# Trial notes: a minibinder for a fungal phosphopantetheinyl transferase domain

The target is a 4'-phosphopantetheinyl transferase domain-containing protein from Basidiomycota, and the chain used here may be one domain of it. Enzymes of this family transfer the phosphopantetheine arm of coenzyme A onto carrier proteins.

Target sequence: MLVGVGVDLVHLARVRSLCSRRTPLKLASRILSTQELDHYTHTAHTLDQQHHYLALRWAAKEAAYKALYPHCKPTWKDLAVSKPARSPKPALAWATDSSFVDPHLAHLAMHLSISHDNDHLVAFVVVEQRQP

The binder is a helical minibinder of 93 residues.

Starting design: SKEELKKDVLEEGDEQGKDFSKDTQNFIRRFLKKVVEGDLSKFDLMFARNLVRMVAREARKNPEKTEEDIKKQILKEFLDYLGLDEKDKKLFQ

Computed backbone of the complex, before any changes:
Amino acid sequence: MLVGVGVDLVHLARVRSLCSRRTPLKLASRILSTQELDHYTHTAHTLDQQHHYLALRWAAKEAAYKALYPHCKPTWKDLAVSKPARSPKPALAWATDSSFVDPHLAHLAMHLSISHDNDHLVAFVVVEQRQP
Amino acid sequence: SKEELKKDVLEEGDEQGKDFSKDTQNFIRRFLKKVVEGDLSKFDLMFARNLVRMVAREARKNPEKTEEDIKKQILKEFLDYLGLDEKDKKLFQ
Repeated sequence: MLVGVGVDLVHLARVRSLCSRRTPLKLASRILSTQELDHYTHTAHTLDQQHHYLALRWAAKEAAYKALYPHCKPTWKDLAVSKPARSPKPALAWATDSSFVDPHLAHLAMHLSISHDNDHLVAFVVVEQRQP
Repeated sequence: SKEELKKDVLEEGDEQGKDFSKDTQNFIRRFLKKVVEGDLSKFDLMFARNLVRMVAREARKNPEKTEEDIKKQILKEFLDYLGLDEKDKKLFQ
């Protein structure tokens, strides 16, 4: 059963501008779950990598919120984007250390698609409920 | 759109404030109203909405956290996010 869909568009120039007055790490600490922040510090070494990492997760998480609202209202730290070893694309999931996830939402499947062109990134999220 | 986001931000204030004292409800409304009325970006609006949501959730989970702690946290974290300091907190009160 389809629960919802969400889309969010991010212009990378705005992420760069936001980071110009403060370190990307401060912004990362607000957007990223614990496991993502750890991964970020070990993998995003250049400013371009950091900005892209943050923009992707920000867009994905806002799209996810739109797809889940009002059924579920996660914070950004309740969600995580990872790249599974056997997958060619990133995947959206509940953060492993989130204690705020409603048990009834355990049956939700979240599907993420990312596209970017020039300096724009779009995240598209589809949420469906599977039978338990 | 940015206008739809502004409406969503204000609605978040009403939603998250309803479990607190009238004083704290009014604080959250004024804070988000100042955010929406400011010349702030879409990212800043989304950040403020998420900040209020997160702080309210933590407060509901942790009875040791006072409503004064909630108000201080919202102001401190948003000012830090914008790169502003304590002198500028009047902008959002």

The site on the target mixes three kinds of surface. Basic side chains are plentiful: R14, R21, R22, K26, R30, K73 and K77. Acidic ones are fewer: D8, E62 and D78. Between them lie nonpolar and aromatic patches, formed by V10, L18, L27, W58 and W76, with Y65 and Y69 nearby.

In the starting model, helix 3 of the binder supplied most of the contacts. Its F43 sat against target V10, R14 and W58, while M46 and F47 covered W76 and its neighbours. Binder K42, R49 and R57 paired with target D8, E62 and D78. On helix 4, binder E77 and D80 paired with target R30 and K26, and Y81 lay on L18 and L27. On helix 1, E15 paired with K73.

Both the structures and the outcomes below are computed, not measured, and real binding may differ. Each trial altered the current lead, the best design so far, and was compared with it.

## Trial 1: D44E + R57K + Y81P

The changes were D44E and R57K on helix 3 and Y81P on helix 4. With them, the modelled interface deteriorated greatly, and the starting design remained the current lead.

Before the changes, D44 made only marginal contact with target L18. R57 formed a salt bridge with D78 and lay against F100. Y81 covered L18 and L27, and its backbone hydrogen-bonded to R22. No reliable placement emerged for the three new side chains. D44E and R57K both kept their charge, whereas proline removed an aromatic ring and fits poorly within a helix, so Y81P may have contributed most. The trial did not separate the three.

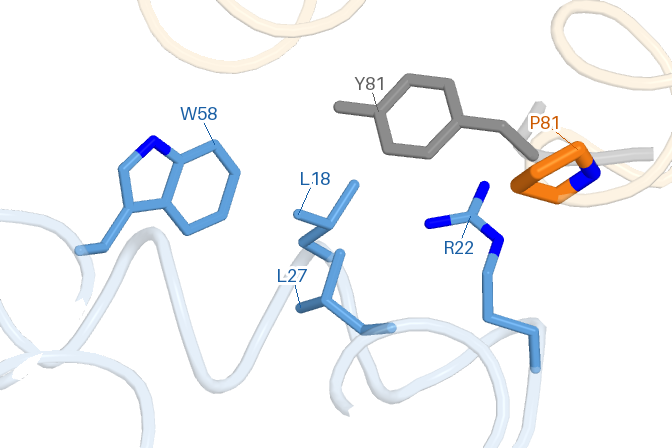
Y81P laid onto the earlier design's pose, with the old side chain in gray, the new one in orange and target residues L18, R22, L27 and W58 in blue. The close-ups each come from a single predicted structure, whose polar contacts are dashed; only those that persist from model to model count as bonds in the text.

## Trial 2: F43Y + R53K + K76E

This trial combined F43Y and R53K on helix 3 with K76E on helix 4. The modelled interface improved clearly, and the triple variant became the current lead.

Y43 kept the contacts of F43 with target V10, R14 and W58, and added a hydrogen bond to the backbone of H11. At position 53, arginine had hydrogen-bonded to Y65 and rested on Y65 and T75; lysine instead hydrogen-bonded to the backbone of K73 and P74 and kept T75. Position 76 had no steady target contact before or after. Elsewhere, binder D8 gained a hydrogen bond to target Y65 and binder M54 reached T75. Tyrosine's hydroxyl offers a plausible part of the gain, since it added polarity without giving up the ring, but the changes were not tested apart.

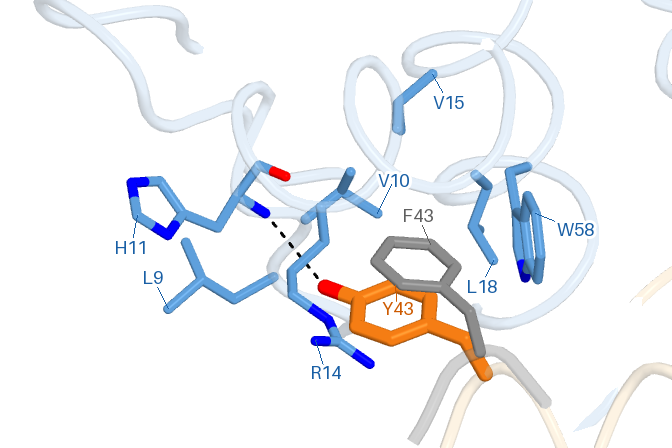
F43Y on the binder, with target residues L9, V10, H11, R14, V15, L18 and W58.

## Trial 3: E77N

The single change E77N, on helix 4, made the modelled interface much worse. The current lead stood.

E77 had formed a salt bridge with target R30. Asparagine is polar but uncharged, so it could not replace that pairing, and the model gave no trustworthy position for it. With nothing else altered, the predicted loss belongs to this change, probably through the missing negative charge.

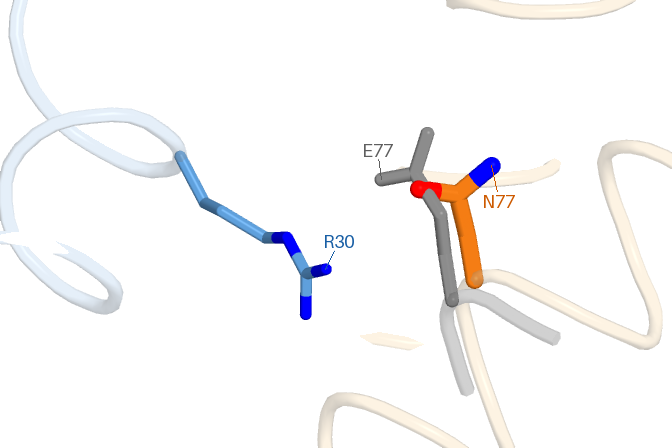
E77N on the binder, with target residue R30.

## Trial 4: I28L + N50F + K53R

I28L on helix 2 was tried with N50F and K53R on helix 3. The modelled interface deteriorated severely, so the trio was not carried forward.

I28 had no steady contact with the target. N50 lay against W76 and hydrogen-bonded to its backbone, while K53 hydrogen-bonded to the backbone of K73 and P74 and touched T75. The new contacts could not be read with any confidence. Phenylalanine cannot make the side-chain hydrogen bond that N50 made, which is one possible reason, though the trial left the three changes entangled.

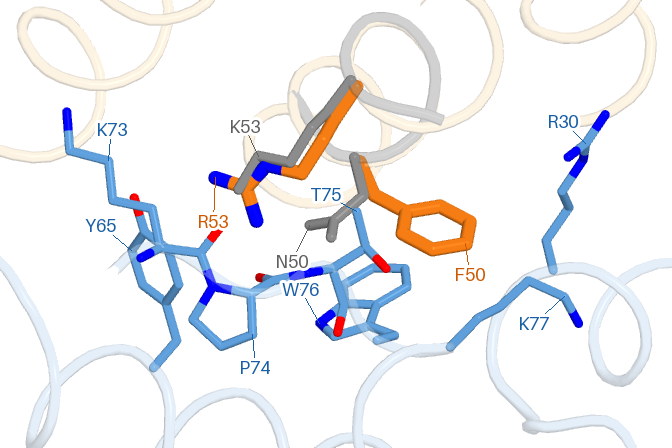
N50F and K53R laid onto the earlier design's pose, with target residues R30, Y65, K73, P74, T75, W76 and K77.

## Trial 5: R49G + N50I + Y81F

Here R49G and N50I altered helix 3, and Y81F altered helix 4. A steep deterioration of the modelled interface followed, and the current lead was unchanged.

R49 had paired with target E62 and rested on Y65. N50 had held the backbone of W76, and Y81 had covered L18 and L27. Glycine removed a charged side chain and isoleucine a polar one, whereas phenylalanine kept the aromatic ring. The first two therefore look like the larger chemical losses, but the result cannot be divided among the three.

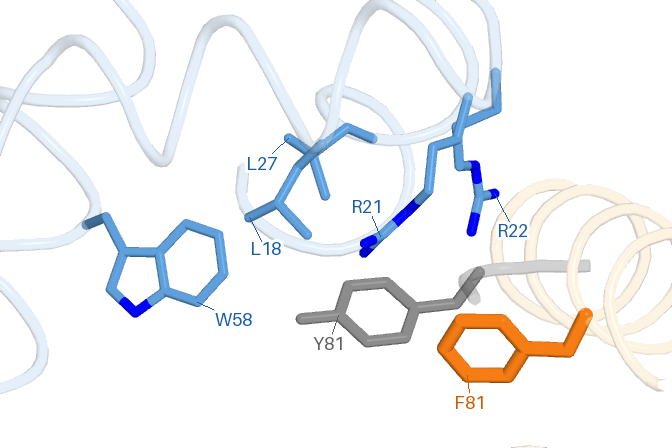
Y81F laid onto the earlier design's pose, with target residues L18, R21, R22, L27 and W58.

## Trial 6: Y81R

Y81R, on helix 4, was made alone, and the modelled interface became far worse. The lead kept its tyrosine.

That tyrosine lay on target L18 and L27, two nonpolar side chains with R21 and R22 close by. Arginine brought a positive charge to a surface that is greasy and already basic, a likely mismatch. Its own contacts were not predicted clearly.

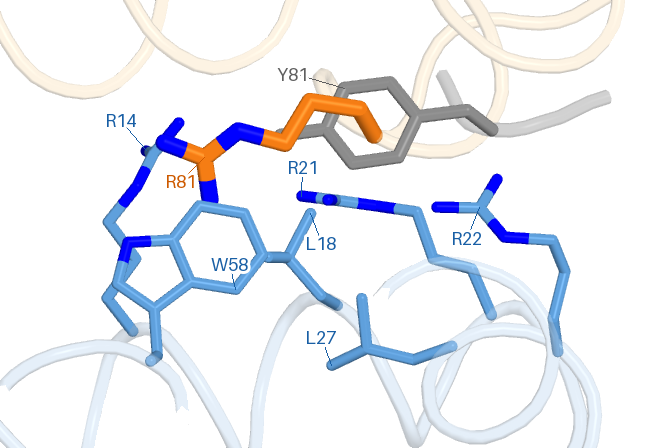
Y81R on the binder, with target residues R14, L18, R21, R22, L27 and W58.

## Trial 7: E12N + N50D + R57Q

The changes were E12N on helix 1, with N50D and R57Q on helix 3. Together they caused a large deterioration in the modelled interface, and none was kept.

E12 had made only light contact with target Y65 and K73. N50 had hydrogen-bonded to the backbone of W76, and R57 had paired with D78 while touching F100. Glutamine is neutral, so R57Q gave up a charge opposite D78; that may have mattered, but so may either of the other changes.

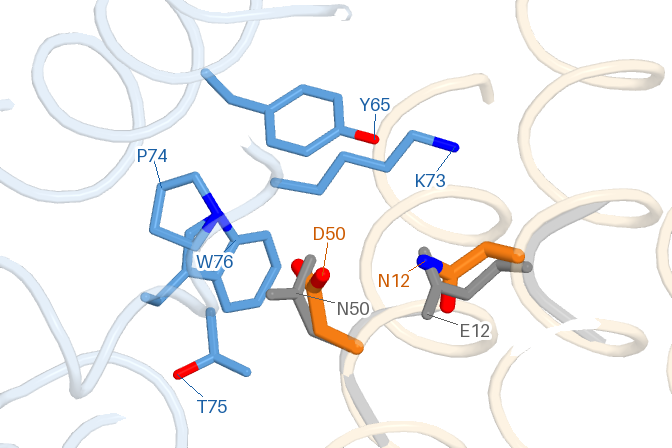
E12N and N50D laid onto the earlier design's pose, with target residues Y65, K73, P74, T75 and W76.

## Trial 8: E11Q + D44A + D80E

E11Q on helix 1, D44A on helix 3 and D80E on helix 4 were combined. The modelled interface again deteriorated greatly, leaving the lead as it was.

E11 had only grazed target Y69, and D44 had no steady contact. D80 had formed a salt bridge with K26. Glutamate preserved the charge at position 80 but was longer. These contacts do not explain so large a loss, and no single change can be held responsible.

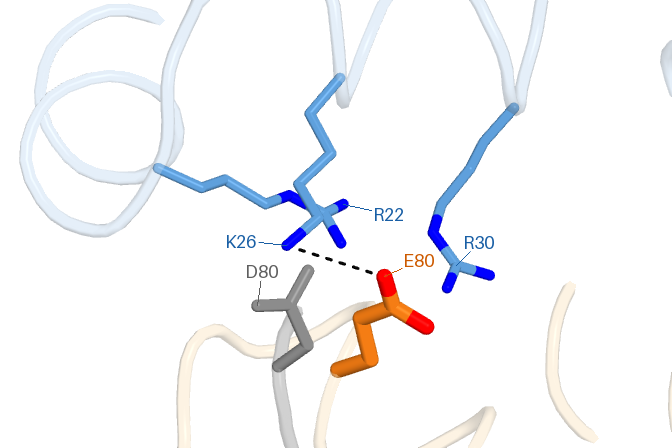
D80E on the binder, with target residues R22, K26 and R30.

## Trial 9: Y43E + L51A + R57Q

All three changes, Y43E, L51A and R57Q, fell on helix 3. The modelled interface was much poorer with them, and the lead stayed in place.

Y43 had covered V10, R14 and W58 and hydrogen-bonded to the backbone of H11. L51 had slight contact with R30, and R57 had paired with D78. Glutamate replaced an aromatic ring with a charge beside V10 and W58, a probable cost, although the loss of charge at position 57 came in the same trial.

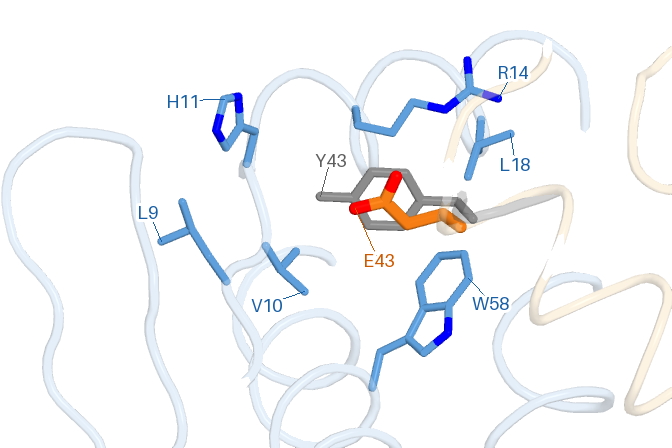
Y43E on the binder, with target residues L9, V10, H11, R14, L18 and W58.

## Trial 10: E12R

E12R, a lone change on helix 1, sharply worsened the modelled interface. E12 was retained.

The glutamate had only light contact with target Y65 and K73, so little direct binding was at stake. Reversing its charge, however, placed a positive side chain near the positive K73, and repulsion is a reasonable explanation. The new arrangement itself was too uncertain to confirm it.

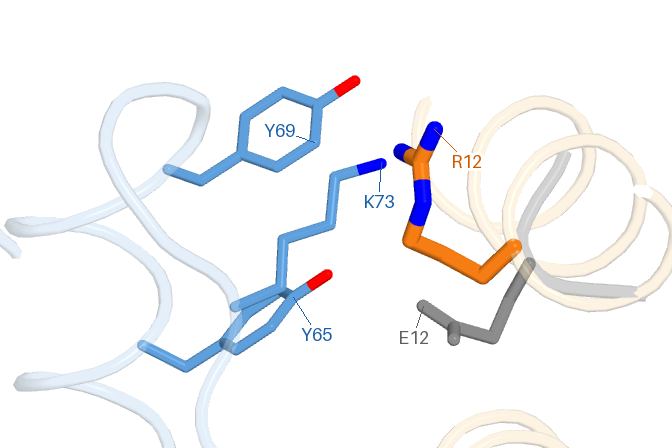
E12R laid onto the earlier design's pose, with target residues Y65, Y69 and K73.

## Trial 11: Y81H

Y81H changed helix 4 only, and the modelled interface deteriorated by a wide margin. The current lead went on unaltered.

Y81 had again been resting on target L18 and L27. Histidine is also aromatic, but it is smaller and more polar, and so probably a weaker partner for two leucines. No well-defined contacts were predicted for it.

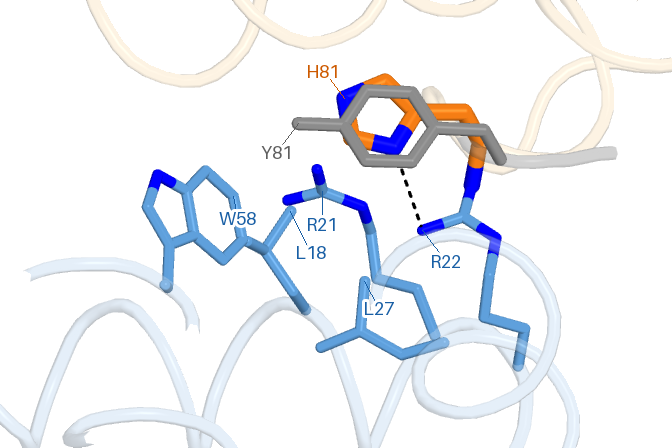
Y81H on the binder, with target residues L18, R21, R22, L27 and W58.

## Trial 12: E15D

With the single change E15D, on helix 1, the modelled interface improved clearly. The aspartate version became the current lead.

In the lead before this trial, E15 had no steady contact with the target, although it had paired with K73 in the starting model. D15 formed a salt bridge with K73. The charge was the same and the side chain shorter, so the gain probably reflects a better fit in length.

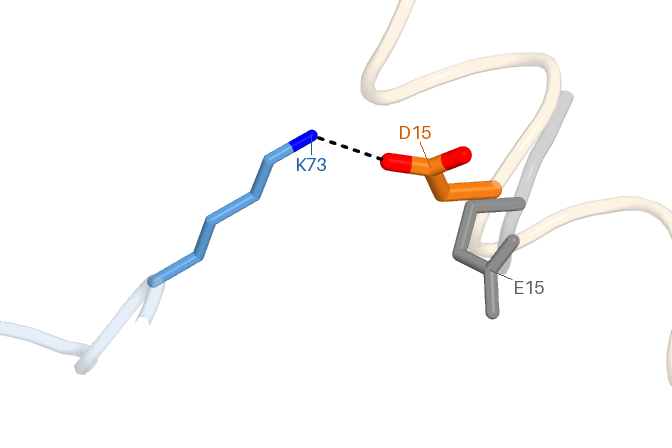
E15D on the binder, with target residue K73.

## Trial 13: K42I + M54L + Y81V

K42I and M54L on helix 3 were joined by Y81V on helix 4. The modelled interface deteriorated heavily, and the lead was not replaced.

K42 had paired with target D8 and hydrogen-bonded to the backbone of L9. M54 had lain against R30, T75 and K77, and Y81 against L18 and L27. Isoleucine could not supply the positive charge facing D8, and valine lacked tyrosine's ring. Either could have been costly, but the trial does not say which was.

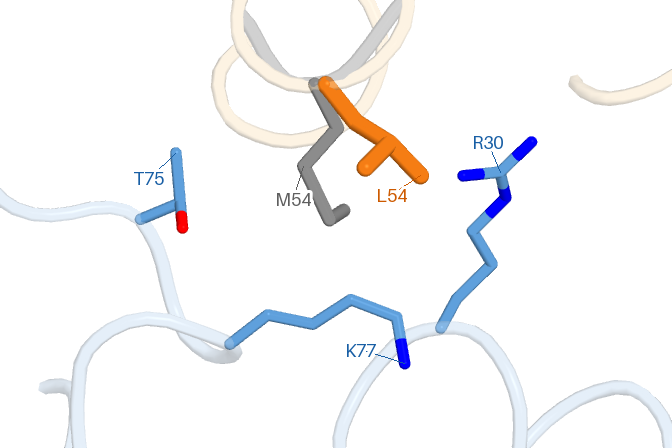
M54L laid onto the earlier design's pose, with target residues R30, T75 and K77.

## Trial 14: M54Q

M54Q, made alone on helix 3, improved the modelled interface by a large margin. The glutamine variant took over as the current lead.

M54 had touched R30, T75 and K77 without any hydrogen bond. Q54 kept T75 and K77 and hydrogen-bonded to both the side chain and the backbone of R30, while neighbouring L51 now rested on R30. A polar, uncharged side chain probably suited this mixed surface better than a purely nonpolar one.

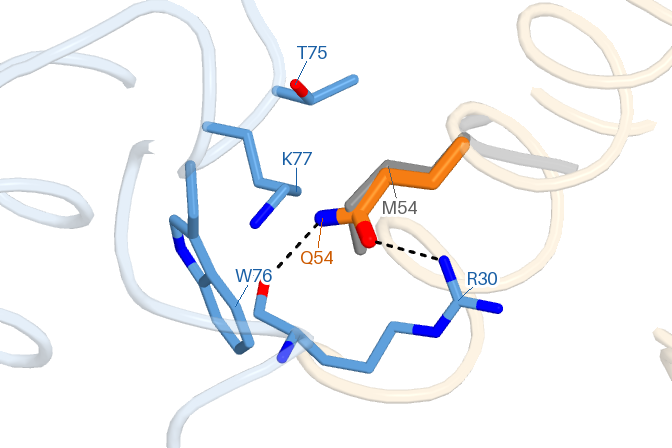
M54Q on the binder, with target residues R30, T75, W76 and K77.

## Trial 15: N50F

N50F was tested by itself on helix 3, and the modelled interface deteriorated greatly. N50 stayed in the lead.

Asparagine had lain against target W76 and hydrogen-bonded to its backbone. Phenylalanine could offer aromatic contact but not that side-chain hydrogen bond, and it is considerably bulkier; either difference could account for the loss. Its predicted placement was unreliable.

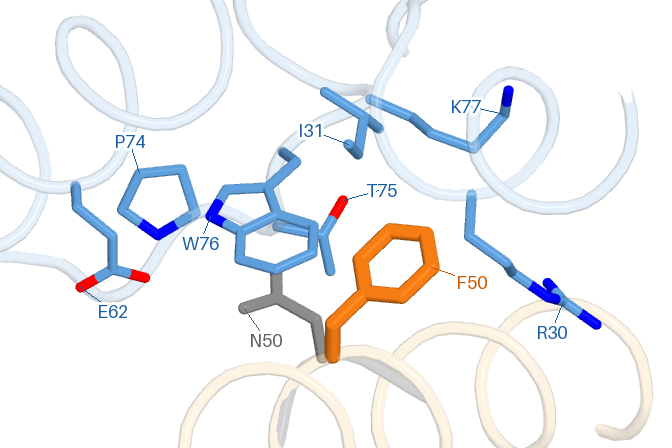
N50F laid onto the earlier design's pose, with target residues R30, I31, E62, P74, T75, W76 and K77.

## Trial 16: K53R + Q54M + D88Y

K53R and Q54M on helix 3 were combined with D88Y on helix 5. The modelled interface deteriorated plainly, though its contacts could still be read, and the current lead held.

R53 gained contacts with target Y65, K73 and P74 and kept T75. M54 kept T75 and K77 but lost both hydrogen bonds to R30. Position 88 had no steady contact either way. Elsewhere, the salt bridge from E11 to K73, the hydrogen bond from S41 to R14 and the contact of F47 with L27 disappeared, while K61 gained a hydrogen bond to S99. The lost polar pairing with R30 probably outweighed the new contacts of R53, but the changes were not separated.

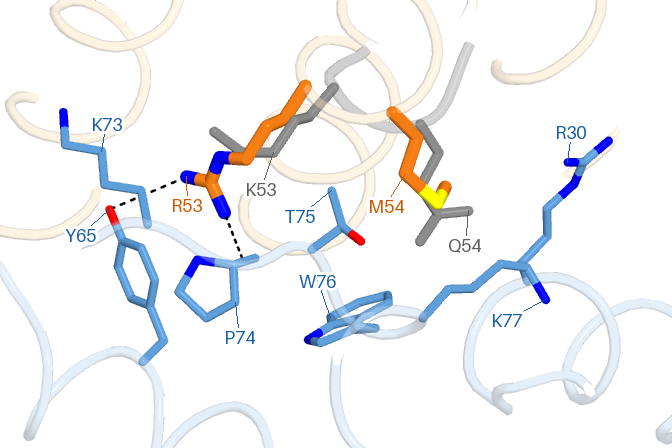
K53R and Q54M on the binder, with target residues R30, Y65, K73, P74, T75, W76 and K77.

## The final design

The overall best was the lead from trial 14, which carried E15D, F43Y, R53K, M54Q and K76E. Its modelled interface was far better than that of the starting design.

Final design: SKEELKKDVLEEGDDQGKDFSKDTQNFIRRFLKKVVEGDLSKYDLMFARNLVKQVAREARKNPEKTEEDIKKQILEEFLDYLGLDEKDKKLFQ

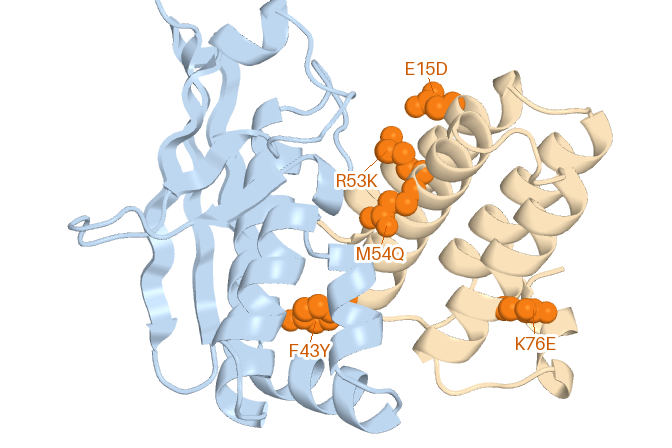
The whole final complex, with the target in pale blue, the binder in pale orange and the side chains that differ from the start as orange spheres.

## What this target wants from a binder

The predictions favor a binder whose charges oppose those of the target. The clearest evidence is at positions 77 and 15: glutamate at 77 answered R30 and neutral asparagine did not serve, while aspartate at 15 met K73 better than glutamate. Near K73, position 12 should not become positive. K42, R49, R57 and D80 faced D8, E62, D78 and the R22/K26 pair in the final model. Keeping them is prudent, though they were only altered alongside other changes.

Position 81 calls for tyrosine over L18 and L27. Arginine and histidine each failed there alone in the predictions; proline, phenylalanine and valine appeared only in losing combinations, so their own effects are unknown. Position 43 seems to want an aromatic ring with a hydroxyl, covering V10 and W58 and reaching the backbone of H11, though that tyrosine arrived with other changes.

Around W76 and R30, polar side chains of the right size matter. Asparagine is favored at 50, where phenylalanine alone was poor, and glutamine at 54, where it clearly surpassed methionine. Lysine at 53 belongs to the best design, but its advantage over arginine was never isolated.

The things to avoid are positive charge beside the target's basic residues, loss of the acidic partner for R30, and bulky nonpolar groups where a side chain holds the backbone of W76.